Mutating a nanobody against a RelE/ParE family toxin

The target is an archaeal toxin of the RelE/ParE family, from a type II toxin-antitoxin system.

Target sequence: MWELKETEEFEVQFHRLSGDIQERFEEQFKQVQEDPYSIGKPLGYKWFRELKNGGIRVYYLIYDEQVLVLFVGTSDKKNQQTVINIIKHNLKMFKDFIEKGEKKL

Starting nanobody, numbered sequentially along the chain: QVQLVESGGGLVQAEGSLRLSCLVSGDLFSTRILGWYRQAPGKQREFVARIDRDGNTEYADSVRGRFTISKDNSKKTLYLQMGSLQPEDTAVYYCRLYRLLSYWGQGTQVTVSS

The predicted pose of the binder on its target:
């Protein structure tokens, strides 16, 4: 089983979504926990993936060495590329956070 | 770890009332969606009601107007006030705290006799 973590920014964004959307994503998170590579659309790298429900996207990073998945953002369709670019700019920060073993970024 | 403990279930006659409580440990209570679900014998667990961090509520059609969800952030307690109870409301009632993988309570039995 893979450990699932979320950034503070993701926590604020995701948990304000409607309950119906959160439930749909939770079913996918169960699959991510079993095998994060078996679901989600790769976004240029196999370790950077997107889940989609009801026009909302969730983005996650896979850290093989730690057996860990980090949820890093949400977007709608309109803001997809903007959020992807922000995540790419922060990859070092996310990696440092994971390597330090901190609970939240 | 977060724990959810339901209470307030029991046997009640049709048209009666019950109030269910769910005590939630930890610090996520005020920031997450909280909900009630139920499972009757031989049926799948079904949504009953939910309340978000701002106090907005949603109800299943089958309970709208009869049930009221509420919460007390200072007591970390979720409530379900059930009125006009009918035999078809008989089920185990569960509370849920929404997150990546939700937390669930153990359930409390509600039995409505005619």
């Amino acid at each position: 089983m893979w450990e699932l973590k979320e950034t503070e920014e993701f926590e604020v964004q995701f948990h304000r979504l409607s309950g119906d959307i959160q439930e749909r994503f939770e079913e996918q998170f169960k699959q991510v926990q079993e095998d994060p590579y078996s679901i989600g659309k790769p976004l240029g790298y196999k370790w950077f993936r997107e889940l989609k429900n009801g026009g909302i996207r969730v983005y996650y990073l896979i850290y093989d060495e730690q057996v860990l998945v980090l949820f890093v953002g949400t977007s709608d369709k309109k803001n997809q590329q903007t959020v992807i670019n922000i995540i790419k700019h922060n990859l070092k920060m996310f990696k440092d956070f994971i390597e330090k073993g901190e609970k939240k970024l | 770890q977060v724990q959810l403990v339901e209470s307030g279930g029991g046997l009640v006659q049709a048209e009666g009332s019950l109030r269910l409580s769910c005590l939630v440990s930890g610090d996520l209570f005020s920031t997450r969606i909280l909900g009630w679900y139920r499972q009757a014998p031989g049926k799948q667990r079904e949504f009953v009601a939910r309340i978000d961090r701002d106090g907005n509520t949603e109800y299943a059609d089958s309970v709208r107007g009869r049930f009221t969800i509420s919460k007390d952030n200072s007591k970390k307690t979720l409530y379900l006030q059930m009125g006009s109870l009918q035999p078809e409301d008989t089920a185990v009632y569960y509370c849920r705290l929404y997150r990546l993988l939700s937390y669930w309570g153990q359930g409390t039995q509600v039995t409505v006799s005619s």

All structures and outcomes here are computed predictions that have not been tested experimentally.

Step 1. Ile33Tyr changes a CDR1 residue that only grazes the target's Leu17, Ser18, Gly19 and Gln22. Does the variant hold on as well as the parent sequence, meaning the best design so far?

Prediction: No, it holds on less well. Tyr33 rests against the target's Ser18 and Gly19. Elsewhere, the binder's Leu100 gains contact with target Leu4, while its Tyr98 loses target Gly19. The bulky ring may displace its neighbor. The parent keeps Ile33.

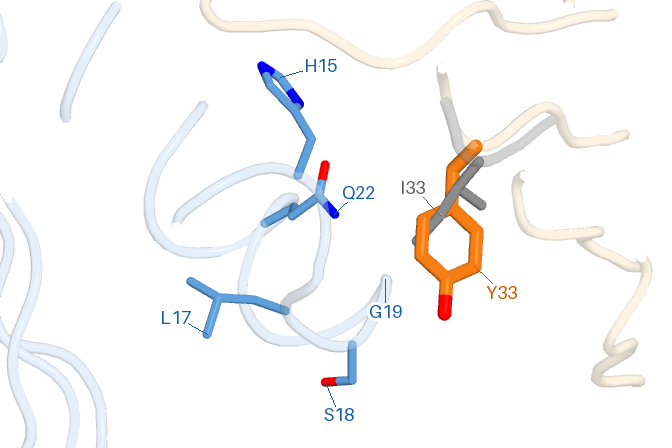
Ile33Tyr, with the old side chain gray, the new one orange and target residues, including Ser18 and Gly19, blue. Only one of the repeated predictions is pictured each time, with dashes for its possible hydrogen bonds; the text follows the consensus of the predictions, so the two can differ.

Step 2. The binder's Leu100, in CDR3, nestles against the target's Glu6, Phe10, Phe29 and Phe71. What is Leu100Asn likely to do to binding?

Prediction: Likely diminish it greatly, with no reliable bound structure emerging. Asparagine is close to leucine in size, but its polar amide probably suits this aromatic pocket poorly.

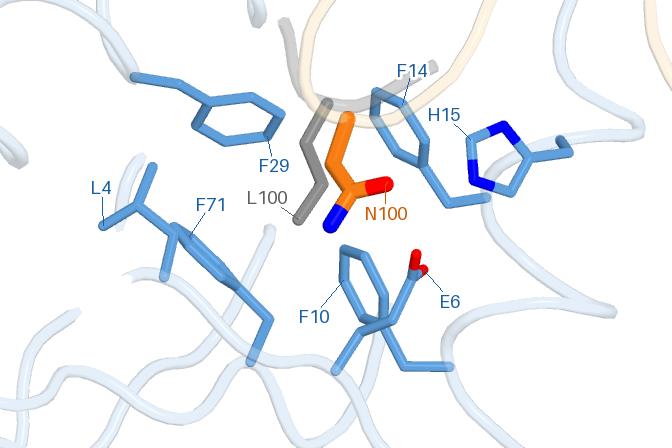
Leu100Asn, placed on the parent's pose, near target Phe10, Phe29 and Phe71.

Step 3. The binder's Tyr98, also in CDR3, lies against the target's Gly19 and Glu23 and hydrogen-bonds to Glu23. Does Tyr98Arg disrupt association?

Prediction: Yes, severely, and the binding mode becomes uncertain. Arginine could in principle pair with the glutamate, but it probably cannot replace a flat ring lying against the helix.

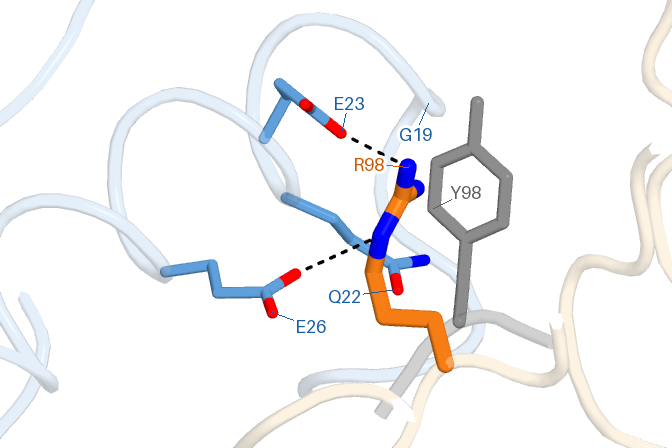
Tyr98Arg beside target Gly19 and Glu23.

Step 4. The binder's Arg32, in CDR1, leans on the target's Glu11 and His15 and forms a salt bridge with Glu11. Does the Arg32Pro variant bind more tightly than the parent sequence?

Prediction: No, far less tightly, and it cannot be placed with confidence. Proline has neither the charge nor the reach that seem to matter here, and it may also distort the loop.

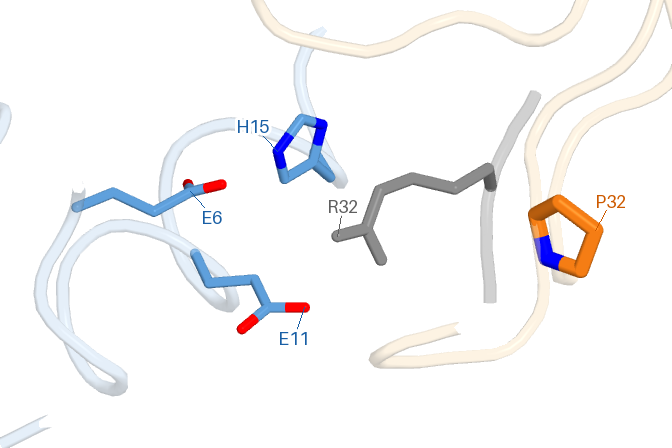
Arg32Pro, placed on the parent's pose, near target Glu11 and His15.

Step 5. Leu100Trp replaces the binder leucine seated among the target's Phe10, Phe29 and Phe71. Does the variant hold on as well as before?

Prediction: No, much less well, and no dependable complex forms. Tryptophan is hydrophobic, but its double ring is probably too large for the space.

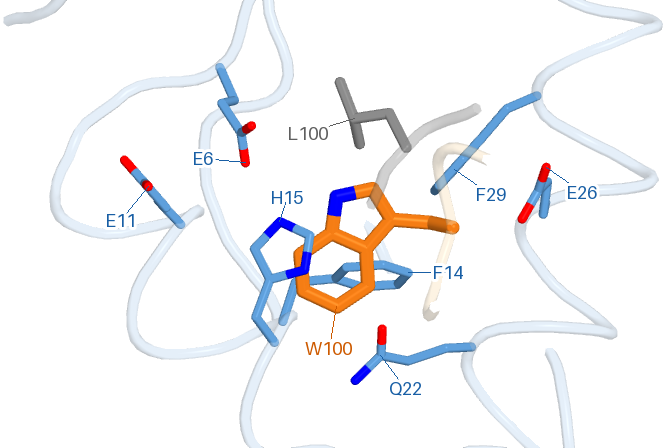
Leu100Trp, placed on the parent's pose, near target Glu6, Phe14 and Phe29.

Step 6. Leu100Phe puts a single ring where leucine meets those same target phenylalanines. What is it likely to do to binding?

Prediction: Likely diminish it sharply, leaving the docking in doubt. An aromatic pocket does not necessarily welcome another aromatic group, and this one appears to select by shape.

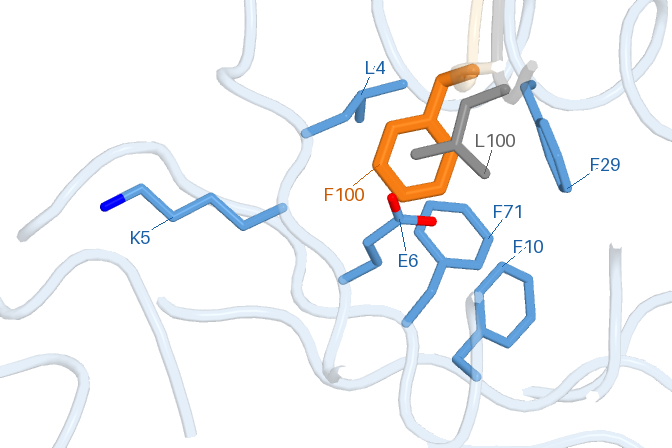
Leu100Phe beside target Phe10, Phe29 and Phe71.

Step 7. Leu100Ile swaps the leucine in that pocket for its isomer. Does it disrupt association?

Prediction: Yes, severely, with no trustworthy placement on the target. Size and hydrophobicity are essentially unchanged, so the likely cause is that isoleucine branches nearer the backbone and fills the space differently.

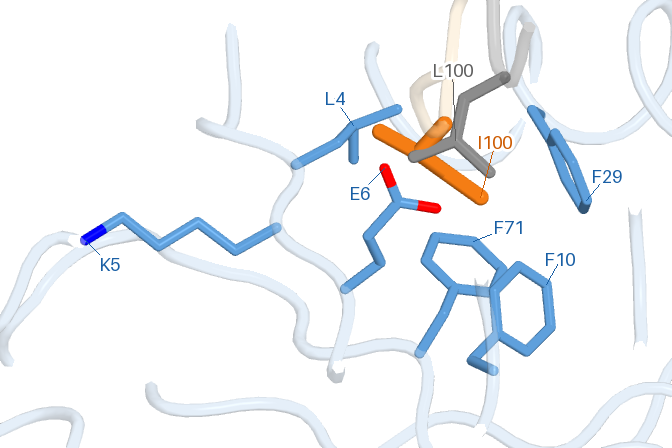
Leu100Ile beside target Leu4, Phe10, Phe29 and Phe71.

Step 8. Ile33Lys puts a charge where the binder's isoleucine brushes the target's Leu17 to Gly19 and Gln22. Does the variant bind more tightly than the parent sequence?

Prediction: No, far less tightly, and its position is unresolved. The light original contacts do not explain so large a loss. Together with the tyrosine result, it suggests that a compact nonpolar residue fits best here.

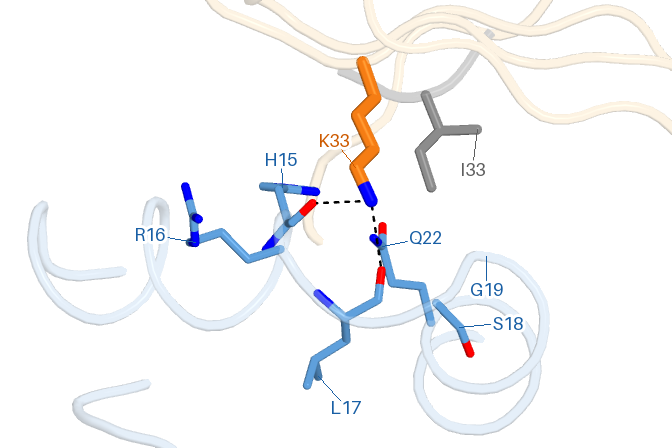
Ile33Lys beside target Leu17, Ser18, Gly19 and Gln22.

Step 9. The binder's Arg96, in CDR3, forms salt bridges with the target's Glu23 and Glu26. Does the Arg96Glu variant hold on as well as before?

Prediction: No, much less well, and no convincing complex is found. Reversing the charge presumably turns attraction to this acidic patch into repulsion.

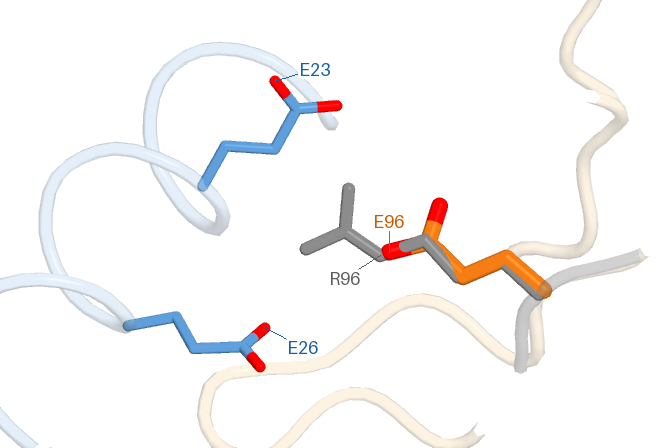
Arg96Glu, placed on the parent's pose, near target Glu23 and Glu26.

Step 10. The binder's Arg99, in CDR3, makes only glancing contact with the target's His15 and Glu26. What is Arg99Tyr likely to do to binding?

Prediction: Likely enhance it. Tyr99 lies against the target's Glu6 and hydrogen-bonds to it, and the binder's Leu100 now also reaches target Leu4. The gain plausibly comes from replacing a loosely engaged side chain with one that offers both a ring and a hydroxyl. Arg99Tyr joins the parent sequence.

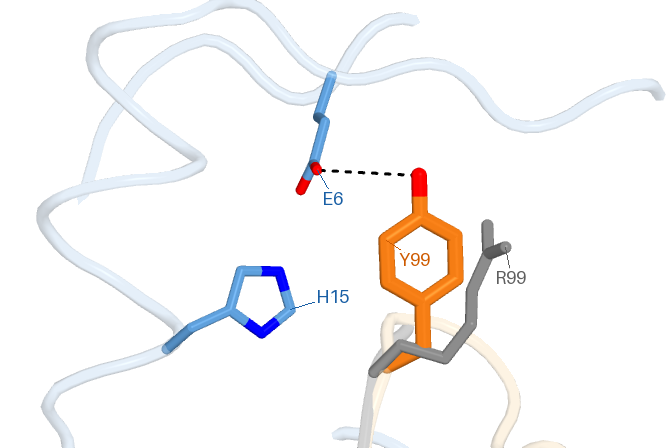
Arg99Tyr beside target Glu6 and His15.

Step 11. The binder's Leu101, in CDR3, sits against the target's Leu4, Phe29 and Lys30. Does Leu101Tyr disrupt association?

Prediction: Yes, severely, and the bound arrangement becomes unreliable. The long, rigid ring and its polar tip probably fit poorly into this largely nonpolar site.

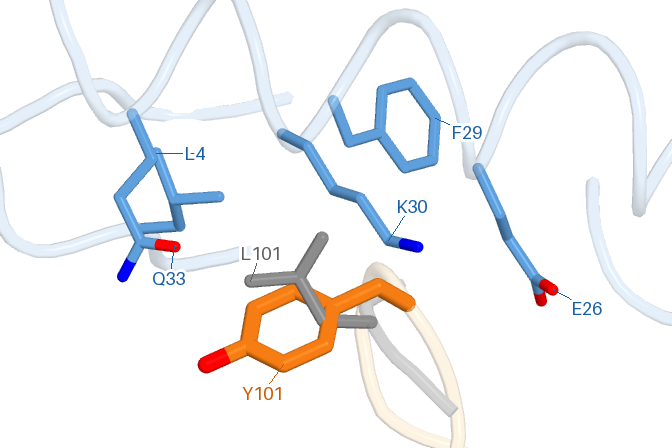
Leu101Tyr beside target Leu4, Phe29 and Lys30.

Step 12. Tyr98Thr replaces the binder tyrosine that covers target Gly19 and hydrogen-bonds to target Glu23. Does the variant bind more tightly than the parent sequence?

Prediction: No, far less tightly, with no well-defined docking. Threonine retains a hydroxyl, but is probably too short to deliver it to Glu23 or to cover the helix surface.

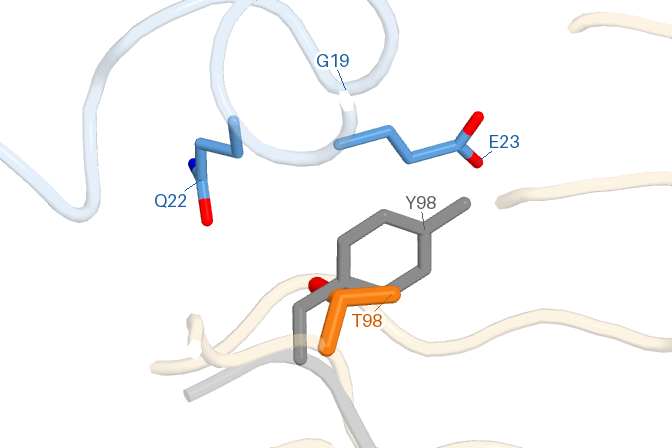
Tyr98Thr, placed on the parent's pose, near target Gly19 and Glu23.

Step 13. In the current parent sequence, Arg32 forms salt bridges with the target's Glu6 and Glu11, rests on Glu11 and His15, and hydrogen-bonds to His15. Does the Arg32Gly variant hold on as well as before?

Prediction: No, much less well, and where it would sit is unclear. Glycine has no side chain to make these contacts. Since both flexible glycine and rigid proline fare badly, losing the arginine is the likely common cause.

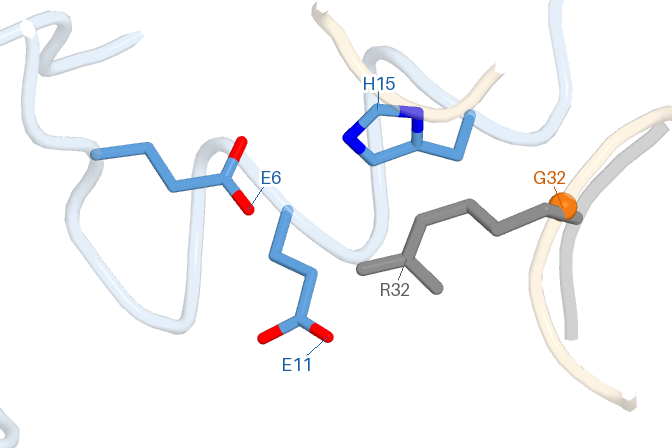
Arg32Gly, placed on the parent's pose, near target Glu6, Glu11 and His15.

Step 14. Tyr98Pro exchanges the binder's ring against target Gly19 and Glu23 for one that closes onto the backbone. What is it likely to do to binding?

Prediction: Likely diminish it greatly, with no credible bound structure. Proline cannot donate the hydrogen bond and may bend CDR3. All the replacements tried so far suggest that this site needs tyrosine's combination of flat surface and distant hydroxyl.

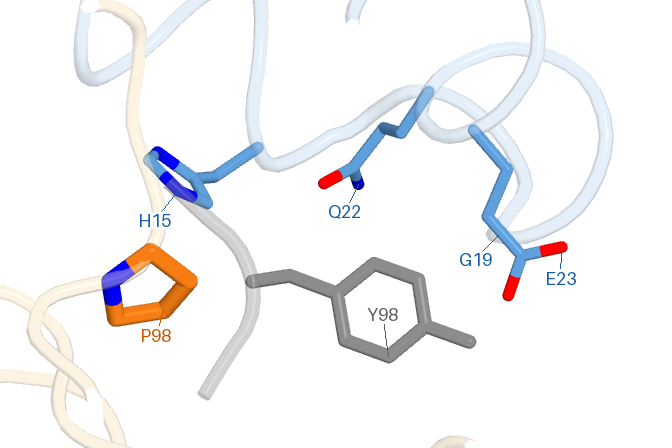
Tyr98Pro beside target Gly19, Gln22 and Glu23.

Step 15. The binder's Ser102, in CDR3, hydrogen-bonds to the target's Glu26 through both its backbone and its side chain. Does Ser102Ala disrupt association?

Prediction: Yes, association is weakened. Ala102 keeps the backbone bond but loses the hydroxyl's, which probably accounts for the decline. Elsewhere, the binder's Arg50 gains a salt bridge with target Asp20, while its Glu58 comes close to that same negative charge. The parent keeps Ser102.

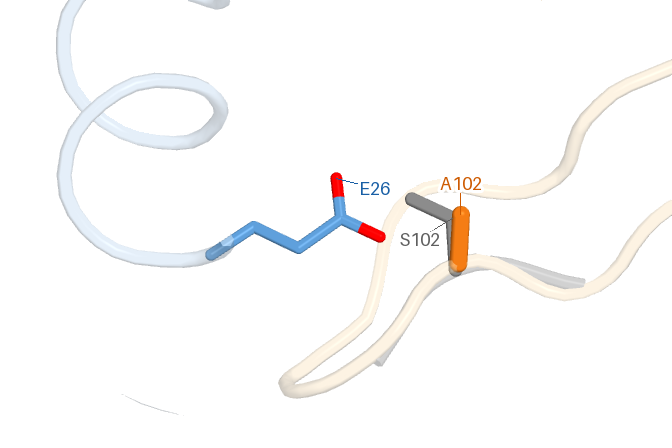
Ser102Ala beside target Glu26.

Step 16. Tyr99Phe removes the hydroxyl from the binder tyrosine that touches and hydrogen-bonds to target Glu6. Does the variant bind more tightly than the parent sequence?

Prediction: No, far less tightly, and the complex is no longer confidently modelled. Only the hydroxyl differs, so the ring alone appears insufficient. A polar tip may be needed beside the acidic Glu6.

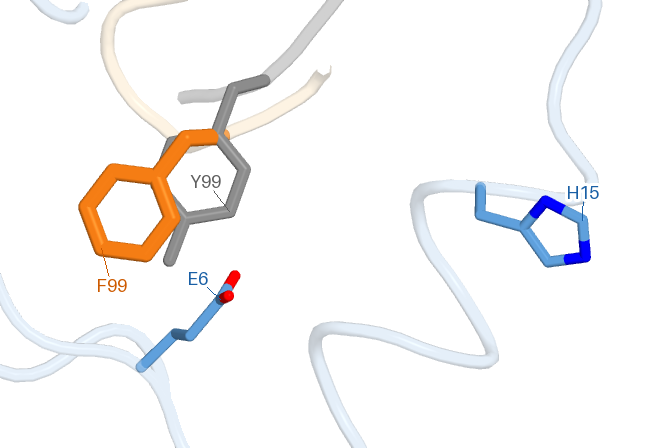
Tyr99Phe beside target Glu6 and His15.

Step 17. The binder's Leu100 now contacts the target's Leu4 as well as Glu6, Phe10, Phe29 and Phe71. Does the Leu100Ser variant hold on as well as before?

Prediction: No, much less well, without a dependable binding mode. Small, polar serine would leave the pocket mostly empty. With polar, larger and differently branched residues all faring badly, the site seems to require both leucine's hydrophobicity and its outline.

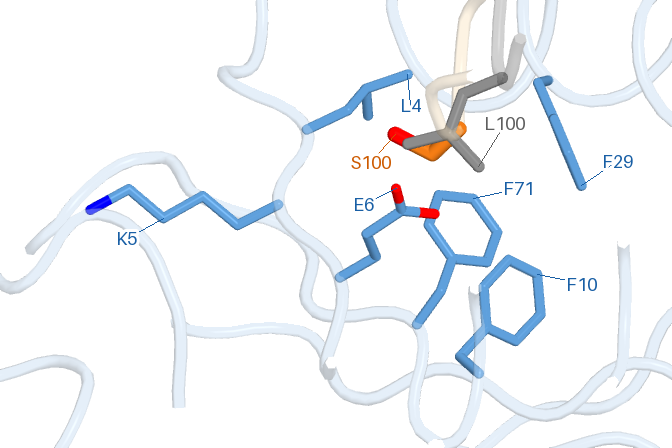
Leu100Ser beside target Leu4, Phe10, Phe29 and Phe71.

Step 18. Arg32Lys keeps a positive charge where the binder's arginine engages target Glu6, Glu11 and His15. What is it likely to do to binding?

Prediction: Likely diminish it sharply, leaving the placement uncertain. Charge alone seems insufficient. Arginine's longer side chain ends in a flat guanidinium group that can serve several partners at once, which lysine probably cannot match.

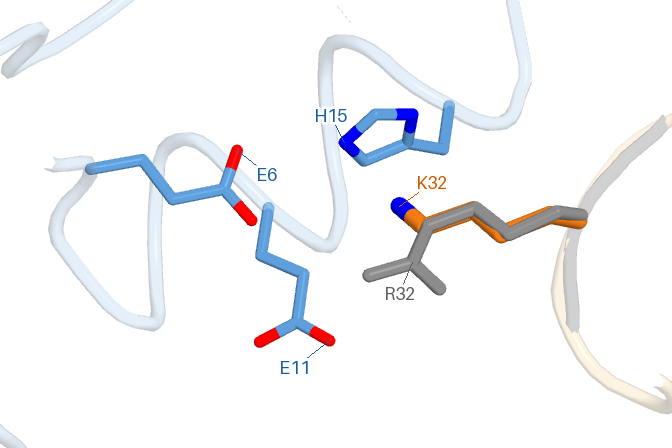
Arg32Lys, placed on the parent's pose, near target Glu6, Glu11 and His15.

Step 19. Leu101Ile changes the branching of the binder leucine that lies against target Leu4, Phe29 and Lys30. Does it disrupt association?

Prediction: No, association is strongly promoted. Ile101 touches the same target residues, so the contacts do not explain the gain. Its branching may fit the surface more closely or steady the loop. The mutation is kept, and its contrast with Leu100Ile shows how differently neighboring positions can respond to the same swap.

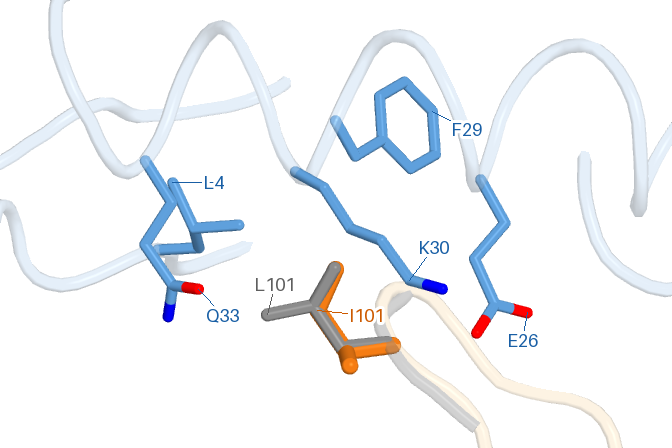
Leu101Ile beside target Leu4, Phe29 and Lys30.

The best design overall is Arg99Tyr + Leu101Ile, predicted to bind far better than the starting nanobody and with a confidently modelled interface.

Final sequence: QVQLVESGGGLVQAEGSLRLSCLVSGDLFSTRILGWYRQAPGKQREFVARIDRDGNTEYADSVRGRFTISKDNSKKTLYLQMGSLQPEDTAVYYCRLYYLISYWGQGTQVTVSS

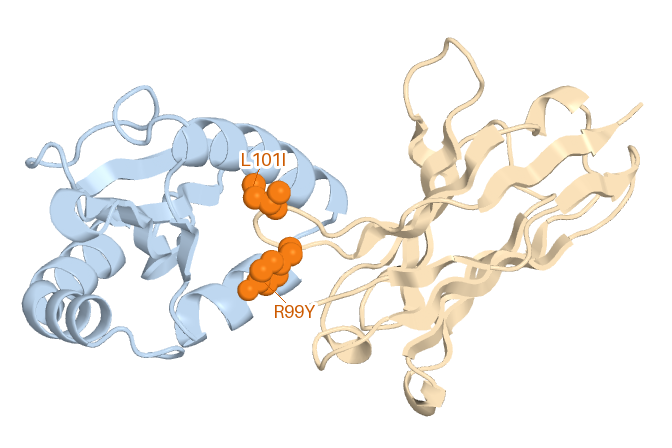
The whole final complex, with the target pale blue, the binder pale orange and the side chains of Tyr99 and Ile101 as orange spheres.

The predictions favor a binder that sets aliphatic CDR3 side chains into the target's hydrophobic patch. Position 100 wants leucine specifically, against target Leu4, Phe10, Phe29 and Phe71. Position 101 does best with isoleucine, against target Leu4, Phe29 and Lys30.

Around this patch, they favor positive charges and hydrogen-bond donors facing the target's glutamates. The binder's Arg32 engages Glu11 and His15, its Arg96 pairs with Glu23 and Glu26, its Tyr98 covers Gly19 and bonds to Glu23, and its Ser102 bonds to Glu26. Binder residues Tyr37 and Arg50 also engage Glu23, though neither is tested by mutation. Tyrosine is preferred at binder position 99, but in the final model it rests on target His15 and no longer bonds to Glu6, so its exact role is uncertain.

The changes to avoid, by these predictions, are aromatic rings at binder positions 100 and 101, polar residues at 100, a negative charge at 96, bulk or a positive charge at 33, and loss of the hydroxyls at 98, 99 and 102. Even conservative swaps, such as lysine for Arg32 or isoleucine for Leu100, are expected to cost a great deal.